Shaping a nanobody against a Bacillaceae ferredoxin

Our target is a ferredoxin from the Bacillaceae, one of the small iron-sulfur proteins that carry electrons. Its sequence is: MALYTWINQETCIACGVCGATAPSIYDYDDEGIAFSLLGDNKGTEEVPFKYVEDVIDAQEGCPTESVKIRWEQTE

The site we are looking at brings a helical stretch together with short strands and loops from both ends of the chain. Our binder is a nanobody of 115 residues, and it starts as: QVQLVESGGGLVQAGGSLRLSCAASGFTVRDAFSYWYRQAPGKEREWVAAISPYRGEIEYADSVKGRFTISRDNAKNTVYLQMNSLKPEDTAVYYCYVIIMRRYWGQGTQVTVSA

Modelled complex:
């Protein structure tokens, strides 16, 4: 299984949890709204193996469920 | 139903070896992120080793590099941790942990290394 992630920026409240939990994956715009660096927040770039747990932690810790994940079976 | 059953723990003298097994059911280990964690009494659980789905990329904690080897046998649907040159500080409950869409933990197996 491969993991993909993005931020629903319409529901993000700029809480800071996802960037603290997975700083290599998420960054913030000028207004403090999170976005995924992977695939320009489009959920099209696979999460590197070393960050998979951090991404799941960020998804679980997001108070508005704005951190999204998708699993995809690979060959 | 996903199940993980660890085995192979026990008491061993320092410098000795053990092989831990994690027999999986309800999913194919080839498809999962597989990990070993350990927890010594009074300490936080710490990551030990990991193996990725399919390609089998492997990572180790610095404290175990060169002594421990994680591996996967897809035919037996089992993940292993070969532990060599064991030290008293390796004494802990060792947990099998997988990510296959969700997190799943085994119940743990005790490893005790005597001086």
């Amino acid at each position: 299984m491969a993991l993909y992630t993005w931020i629903n920026q319409e529901t993000c409240i700029a809480c800071g949890v996802c960037g603290a939990t997975a700083p290599s994956i998420y960054d913030y715009d000028d207004e403090g709204i999170a976005f995924s660096l992977l695939g320009d927040n489009k959920g099209t770039e696979e999460v590197p193996f070393k960050y998979v747990e951090d991404v799941i932690d960020a998804q679980e810790g997001c108070p508005t469920e704005s951190v999204k994940i998708r699993w995809e079976q690979t060959e | 139903q996903v199940q993980l059953v660890e085995s192979g723990g026990g008491l061993v003298q320092a410098g000795g070896s053990l092989r831990l097994s994690c027999a999986a059911s309800g999913f194919t280990v080839r498809d999962a992120f597989s990990y070993w964690y350990r927890q010594a009494p009074g300490k936080e659980r710490e990551w030990v080793a990991a193996i990725s789905p399919y390609r089998g990329e492997i990572e180790y904690a610095d404290s175990v590099k060169g002594r421990f080897t994680i591996s996967r046998d897809n035919a037996k649907n089992t993940v292993y941790l070969q532990m060599n040159s064991l030290k008293p500080e390796d004494t802990a409950v060792y947990y099998c942990y997988v990510i296959i869409m969700r997190r799943y933990w085994g119940q743990g197996t005790q490893v005790t290394v005597s001086a």

Numbering runs sequentially along each chain, with no antibody scheme. All structures and binding effects here are computed rather than measured, and they may be mistaken. Every mutation is in the binder, and each design is built on the best one so far, which we call the reference.

We begin with I99T in CDR3. The starting nanobody has no reliable placement on the target, so we cannot say what Ile99 touches. Next to the reference, the I99T variant is predicted to bind worse. It has no reliable placement either, leaving no contacts to explain the result. We keep isoleucine.

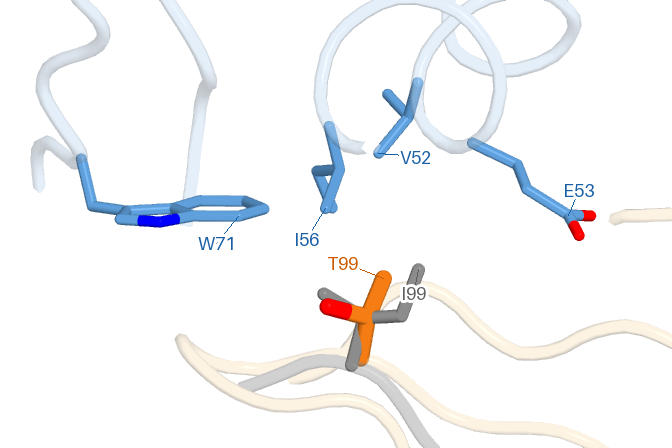
I99T near target Val52, Glu53, Ile56 and Trp71, with the old side chain gray, the new one orange and target residues blue. Throughout, dashed lines are the polar contacts of just the one model drawn; the description keeps to bonds found in a majority of the models.

Now take F33Y in CDR1 with Y97H in CDR3, again without known contacts for the old residues. Their predicted effect on target engagement is an improvement, and this becomes the reference. A defined pose appears. Tyr33 rests against target Ala2, Leu3, Phe49, Val52 and Trp71, and hydrogen bonds to Glu46 and the Leu3 backbone. His97 lies against target Glu53 and hydrogen bonds to it. Tyrosine plausibly suits a hydrophobic patch with polar partners at its edge, though we cannot divide the credit between the mutations.

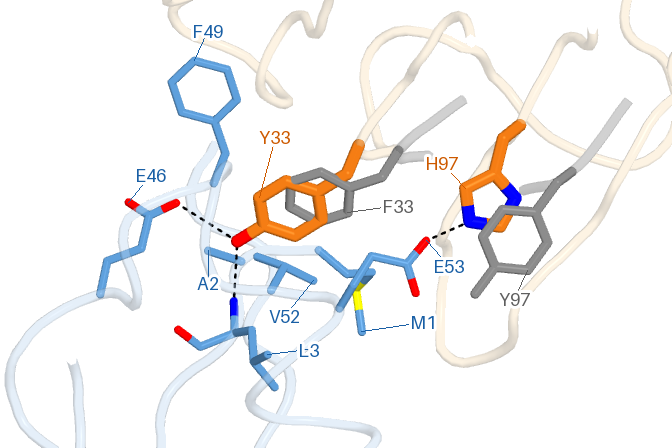
F33Y and Y97H with target Ala2, Leu3, Glu46, Phe49, Val52 and Glu53.

Next comes S52N in CDR2, where serine sits against target Phe49. Predicted affinity after S52N is essentially unchanged. Asparagine touches the same ring, while binder His97 loses its packing on target Glu53. Either small polar side chain seems to serve, and the reference stays.

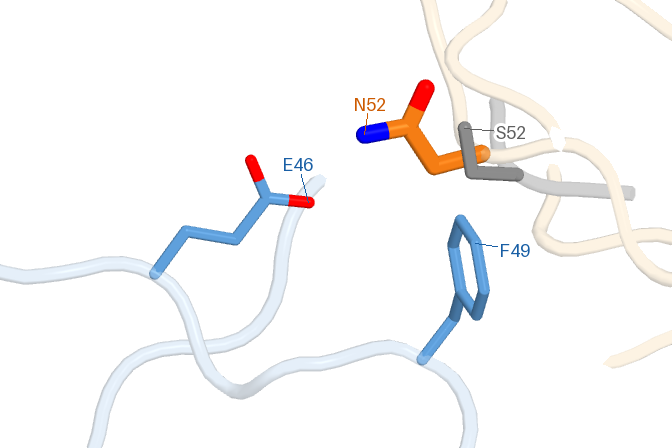
S52N beside target Glu46 and Phe49.

Its neighbor Pro53 only grazes target Met1, and here we make P53E. In the model, this hurts binding. The pose becomes uncertain, perhaps because an added negative charge is unwelcome on an already acidic target. Proline stays.

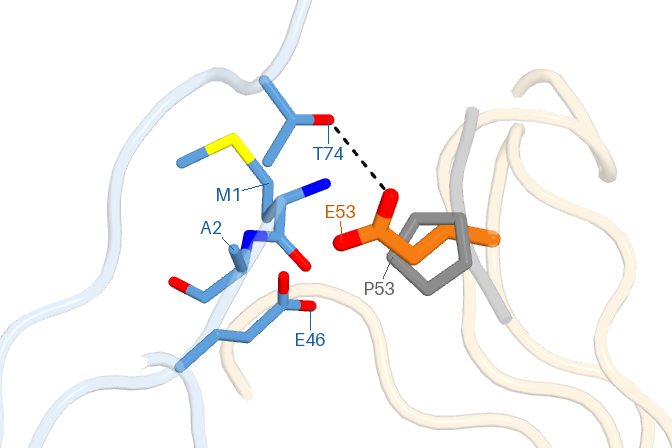
P53E near target Met1, Ala2, Glu46 and Thr74.

Consider D31Y, Y35T and A50Q together. Binder Asp31 shares a backbone-to-backbone hydrogen bond with target Met1, Tyr35 hydrogen bonds to the backbone of target Phe49, and Ala50 nestles against that same residue. This combination weakens predicted affinity greatly, and no dependable pose remains. Threonine may be too short to reach the backbone, or glutamine may crowd Phe49, but we cannot single out a cause.

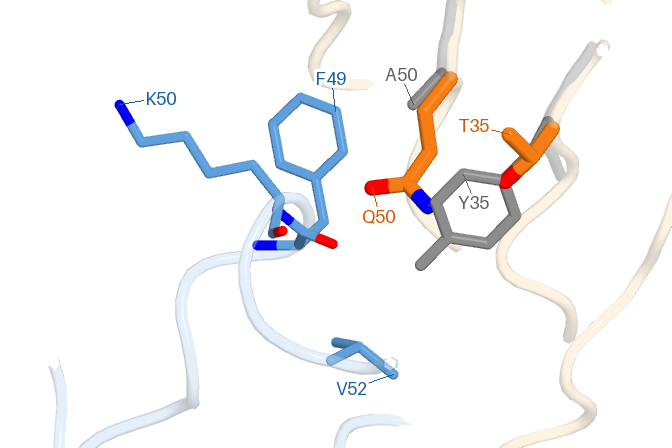
A50Q and Y35T laid onto the earlier design's pose, with target Phe49, Lys50 and Val52.

Back in CDR3, I100V trims a residue that just brushes target Met1. As far as predicted binding goes, I100V is neutral. Valine makes the same glancing contact, so the missing carbon probably contributed little. We stay with the reference.

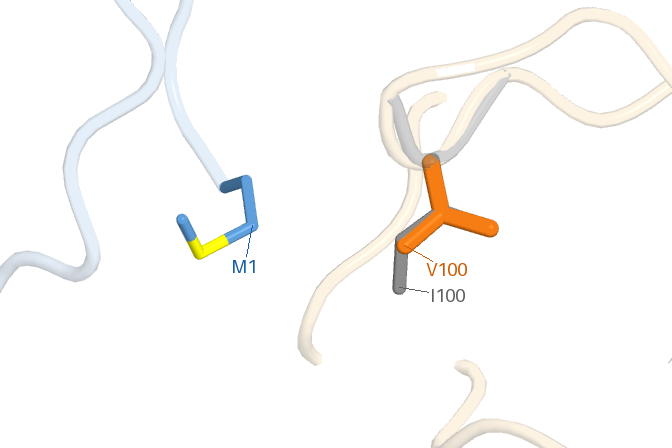
I100V beside target Met1.

Now we combine Y35N, Y54I and R103K. Tyr35 bonds to the backbone of target Phe49. Tyr54 hydrogen bonds to the target's Met1 backbone and lies against Met1, Gln73 and Thr74. Arg103 forms salt bridges with target Glu53, Asp57 and Glu60, bonds to the Glu53 backbone and leans on Ile56. Compared with the reference, this variant is expected to bind far worse, and it cannot be placed with confidence. Lysine keeps the charge but lacks arginine's broad hydrogen-bonding head, although losing either tyrosine could matter just as much.

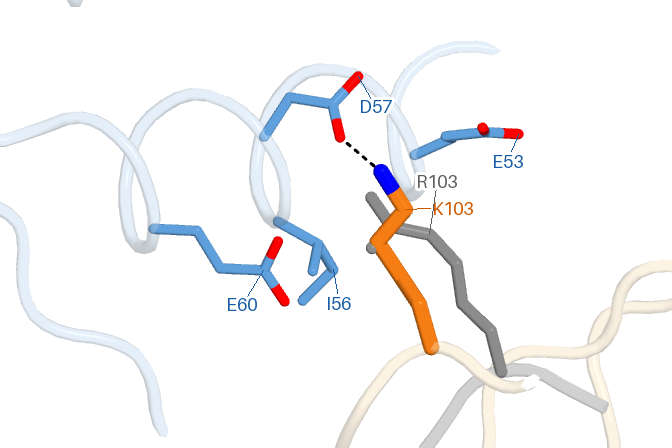
R103K facing target Glu53, Ile56, Asp57 and Glu60.

Y33W and E59I come as a pair. Tyr33 occupies the hydrophobic patch around target Leu3, Val52 and Trp71, while binder Glu59 rests on target Phe49. The computed effect on engagement is a large reduction, with no settled pose. Tryptophan may be too bulky here, and it lacks the tyrosine hydroxyl, but E59I may share the blame.

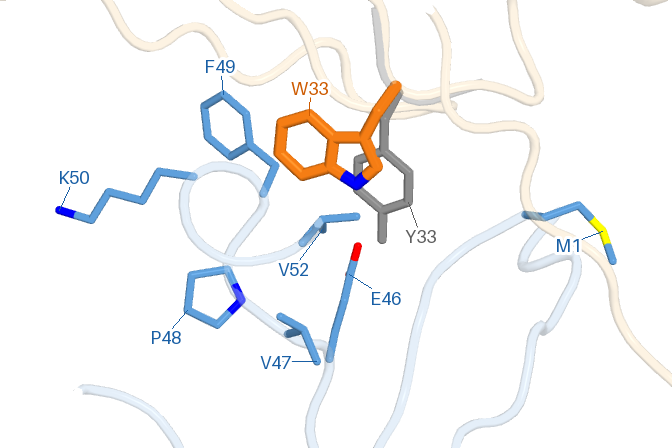
Y33W laid onto the earlier design's pose, with target Met1, Glu46, Phe49 and Val52.

With Y35D we change only the tyrosine that bonds to the backbone of target Phe49. Predicted affinity falls sharply, and the pose is no longer defined. This time the loss belongs to position 35. Aspartate probably cannot span the distance or donate that hydrogen bond, and it brings negative charge toward an acidic helix.

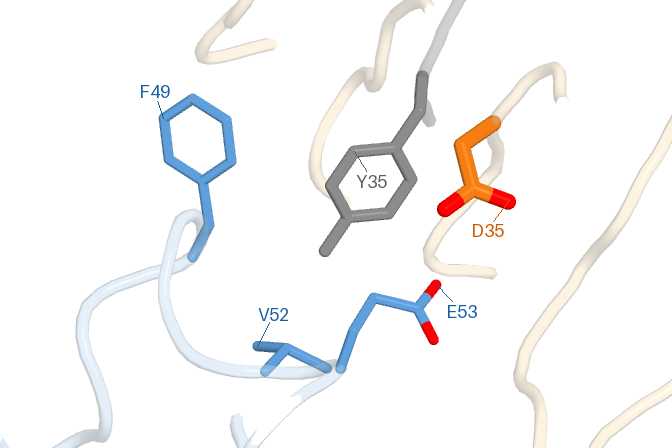
Y35D near target Phe49, Val52 and Glu53.

Take Y54F, I58S and M101I. Tyr54 holds the target's Met1 backbone and touches the chain's tail, Ile58 skims target Phe49, and Met101 lies against target Met1 and Trp71. Together they badly hurt modelled binding, leaving no trustworthy pose. Phenylalanine has no hydroxyl to offer, and branched isoleucine may fit less well than flexible methionine, but these remain guesses.

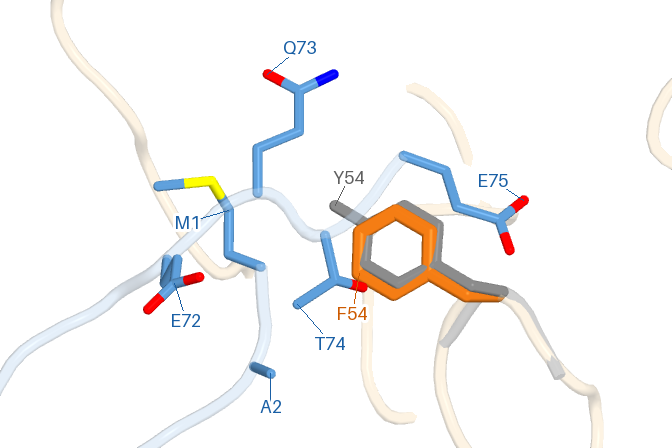
Y54F laid onto the earlier design's pose, with target Met1, Gln73, Thr74 and Glu75.

Next we have I51L, I58F and R103L. Ile51 has no consistent contact with the target, Ile58 is at the fringe of target Phe49, and Arg103 pairs with the acidic helix. This set greatly weakens predicted affinity, and the placement becomes unreliable. Leucine cannot form salt bridges, which makes R103L the natural suspect, though it is not tested alone.

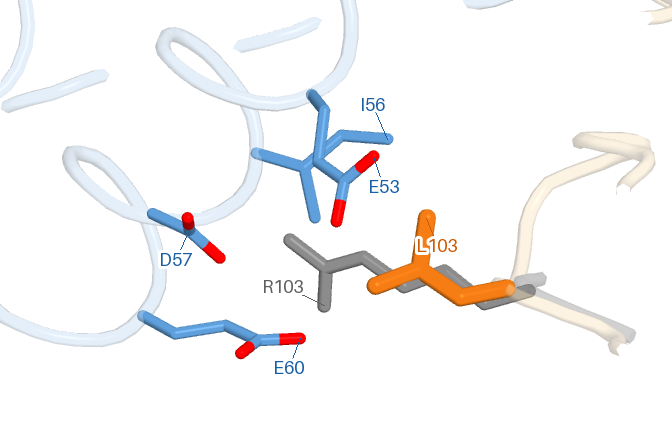
R103L facing target Glu53, Ile56, Asp57 and Glu60.

In E57V with M101L, we replace a glutamate that lightly touches target Phe49 and the methionine resting on target Met1 and Trp71. For predicted binding, the pair is detrimental. We get no clear pose. Both branched replacements for Met101 accompany a loss, hinting that its slender shape matters, but both come with other mutations.

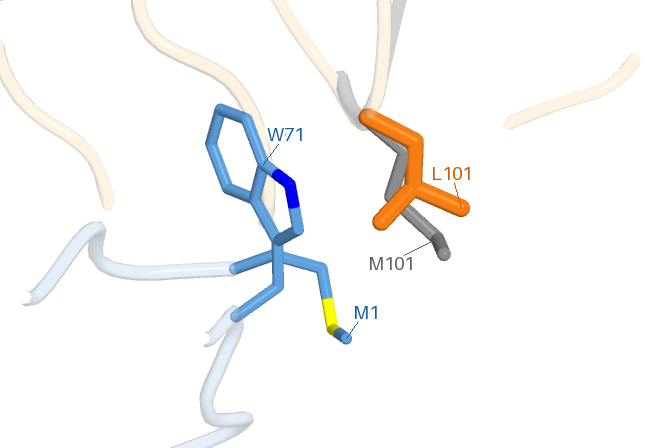
M101L beside target Met1 and Trp71.

Y33M and Y54N replace the tyrosine on the hydrophobic patch and the tyrosine lying between target Met1 and the tail. Beside the reference, this variant is predicted to bind worse, and its position on the target is uncertain. Methionine is hydrophobic but offers neither a flat ring nor a hydroxyl, and asparagine covers less surface, so either could contribute.

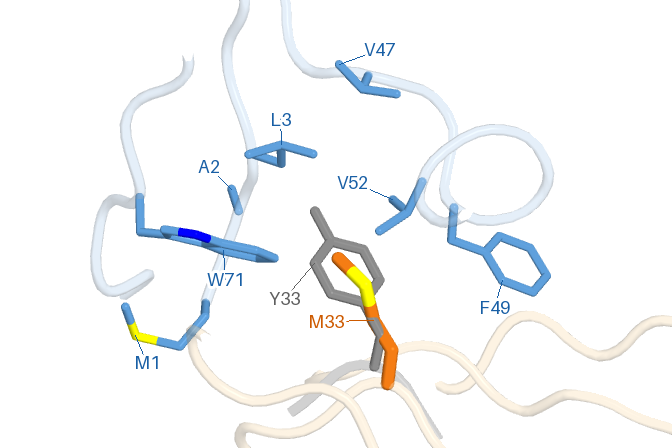
Y33M among target Ala2, Leu3, Phe49, Val52 and Trp71.

Now Y33K joins P53F, changing that same patch-filling tyrosine and the proline at the edge of target Met1. Predicted engagement is greatly reduced, and no firm pose emerges. Burying lysine's charge among hydrophobic residues would be costly, and phenylalanine may also be too large for position 53. Our reference is still the F33Y, Y97H design.

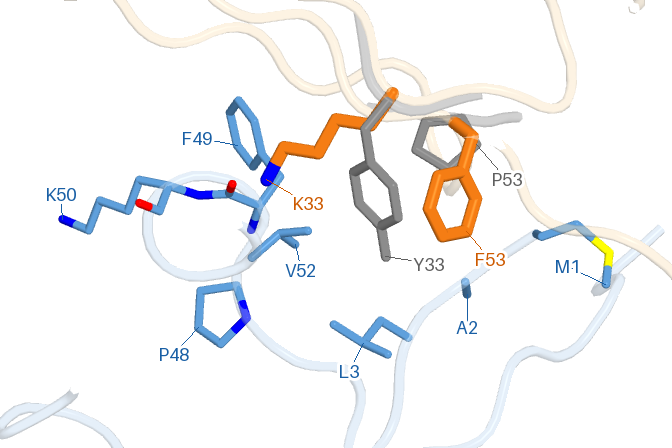
Y33K and P53F laid onto the earlier design's pose, with target Met1, Ala2, Leu3, Phe49 and Val52.

P53V changes that proline alone, with its faint contact to target Met1. Predicted affinity after P53V is improved, and we carry it forward as the reference. Valine packs against target Ala2. A compact hydrophobic side chain seems to suit this spot, which is consistent with the poorer designs carrying charged glutamate or bulky phenylalanine.

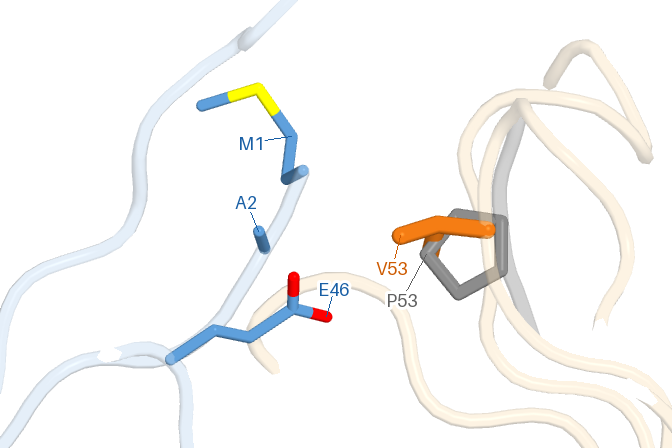
P53V near target Met1, Ala2 and Glu46.

On this reference we try Y35R with I100M. Tyr35 still bonds to the backbone of target Phe49, and Ile100 makes only a passing contact with target Met1. The pair severely hurts computed binding, and the pose loses definition. Since position 100 tolerated valine, and every design lacking Tyr35 has fared badly, suspicion falls on Y35R. Length and positive charge may be no substitute for the ring.

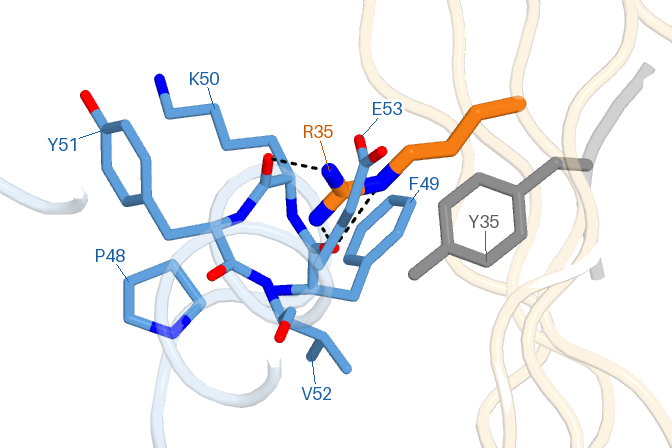
Y35R near target Phe49, Lys50, Val52 and Glu53.

Y54G removes a side chain entirely. In this reference, Tyr54 hydrogen bonds to the target's Met1 backbone and rests on Met1, Gln73 and Glu75. The mutation weakens predicted affinity. Glycine scarcely reaches target Thr74. Binder Asp31 gains a hydrogen bond to target Gln73, and Val53 now meets target Thr74, but these apparently fail to repay the loss of the ring. The reference stands.

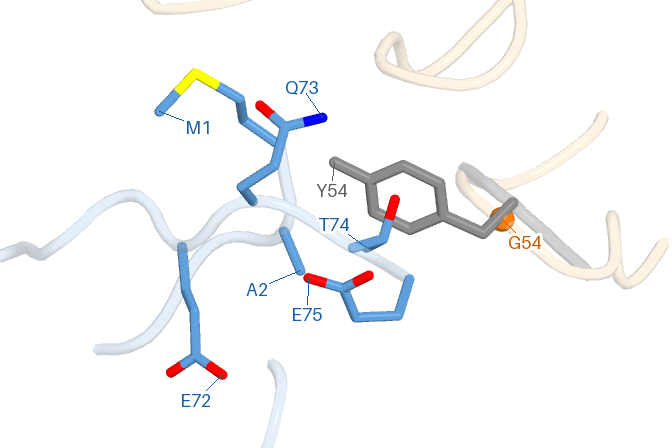
Y54G with target Met1, Ala2, Gln73, Thr74 and Glu75.

Now we put D31Q, S52N and Y54G together. Asp31 has its backbone bond with target Met1, Ser52 touches target Phe49, and Tyr54 spans Met1 and the tail. For predicted binding, the combination is beneficial, and it becomes the reference. Gln31 keeps the backbone bond, adds hydrogen bonds to the target's Met1 backbone and to Thr74, including its backbone, and lies against Gln73. Asn52 stays on target Phe49, and Gly54 grazes Thr74. Binder Arg30 now bonds to the backbone of target Glu75 and Val53 meets Thr74, while Tyr33 gives up its bond to Glu46.

Remember that, tested singly, S52N was predicted to be neutral and Y54G harmful. Perhaps glycine makes room for the longer, uncharged glutamine to take over from the tyrosine. D31Q is never tested alone, so the credit goes to the combination.

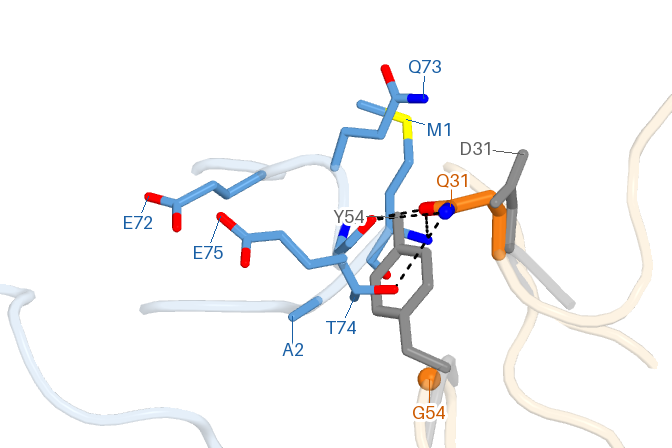
Y54G and D31Q with target Met1, Gln73, Thr74 and Glu75.

Then we pair R30E with I51T. Arg30 bonds to the backbone of target Glu75, and Ile51 now brushes target Phe49. Next to the reference, this variant is predicted to bind far worse. Glu30 makes no lasting contact, while Thr51 still brushes Phe49. Gln31 loses its bonds to the backbones of target Met1 and Thr74. Binder Tyr33 gains a bond to the Met1 backbone, Tyr35 meets target Glu53, and Tyr37 hydrogen bonds to it, evidently without compensating. Reversing the charge beside the acidic tail probably loosens CDR1, though I51T may contribute.

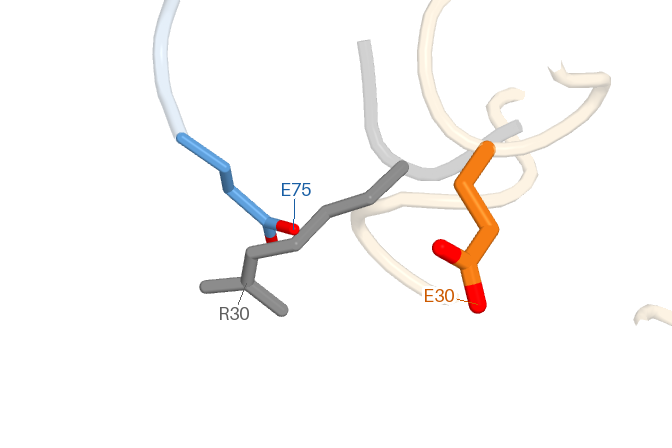
R30E beside target Glu75.

The best design overall therefore carries D31Q, F33Y, S52N, P53V, Y54G and Y97H. It is predicted to bind far better than the start, with moderate confidence in the modelled interface. Its sequence is: QVQLVESGGGLVQAGGSLRLSCAASGFTVRQAYSYWYRQAPGKEREWVAAINVGRGEIEYADSVKGRFTISRDNAKNTVYLQMNSLKPEDTAVYYCHVIIMRRYWGQGTQVTVSA

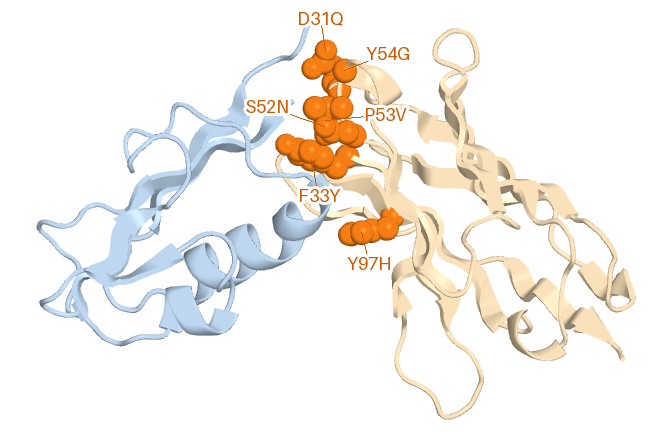
The whole final complex, with the target pale blue, the binder pale orange and side chains that differ from the start as orange spheres.

So what does this ferredoxin want? The predictions favor tyrosine at binder position 33, on the hydrophobic patch of target Ala2, Leu3, Phe49, Val52 and Trp71, and tyrosine at 35, reaching the Phe49 backbone. Binder Ala50, Asn52, Glu57 and Glu59 also rest against that phenylalanine. Hydrophobic Ile99 covers target Val52, Glu53, Ile56 and Trp71, and flexible Met101 meets target Met1 and Trp71.

Along the acidic helix, the predictions favor hydrogen-bonding and positive partners: His97 for target Glu53, and Arg103 for Glu53, Asp57 and Glu60. At the ends of the target chain, they favor Arg30, a compact valine at 53, and glutamine at 31 together with glycine at 54. Positions 52 and 100 accept the conservative swaps we tried.

They argue against adding negative charge at 35 or 53, and probably at 30, against threonine at 99, and against removing the ring at 54 with no accompanying change. Replacing Tyr33, Met101 or Arg103 also looks risky, although that evidence comes from designs with several mutations at once.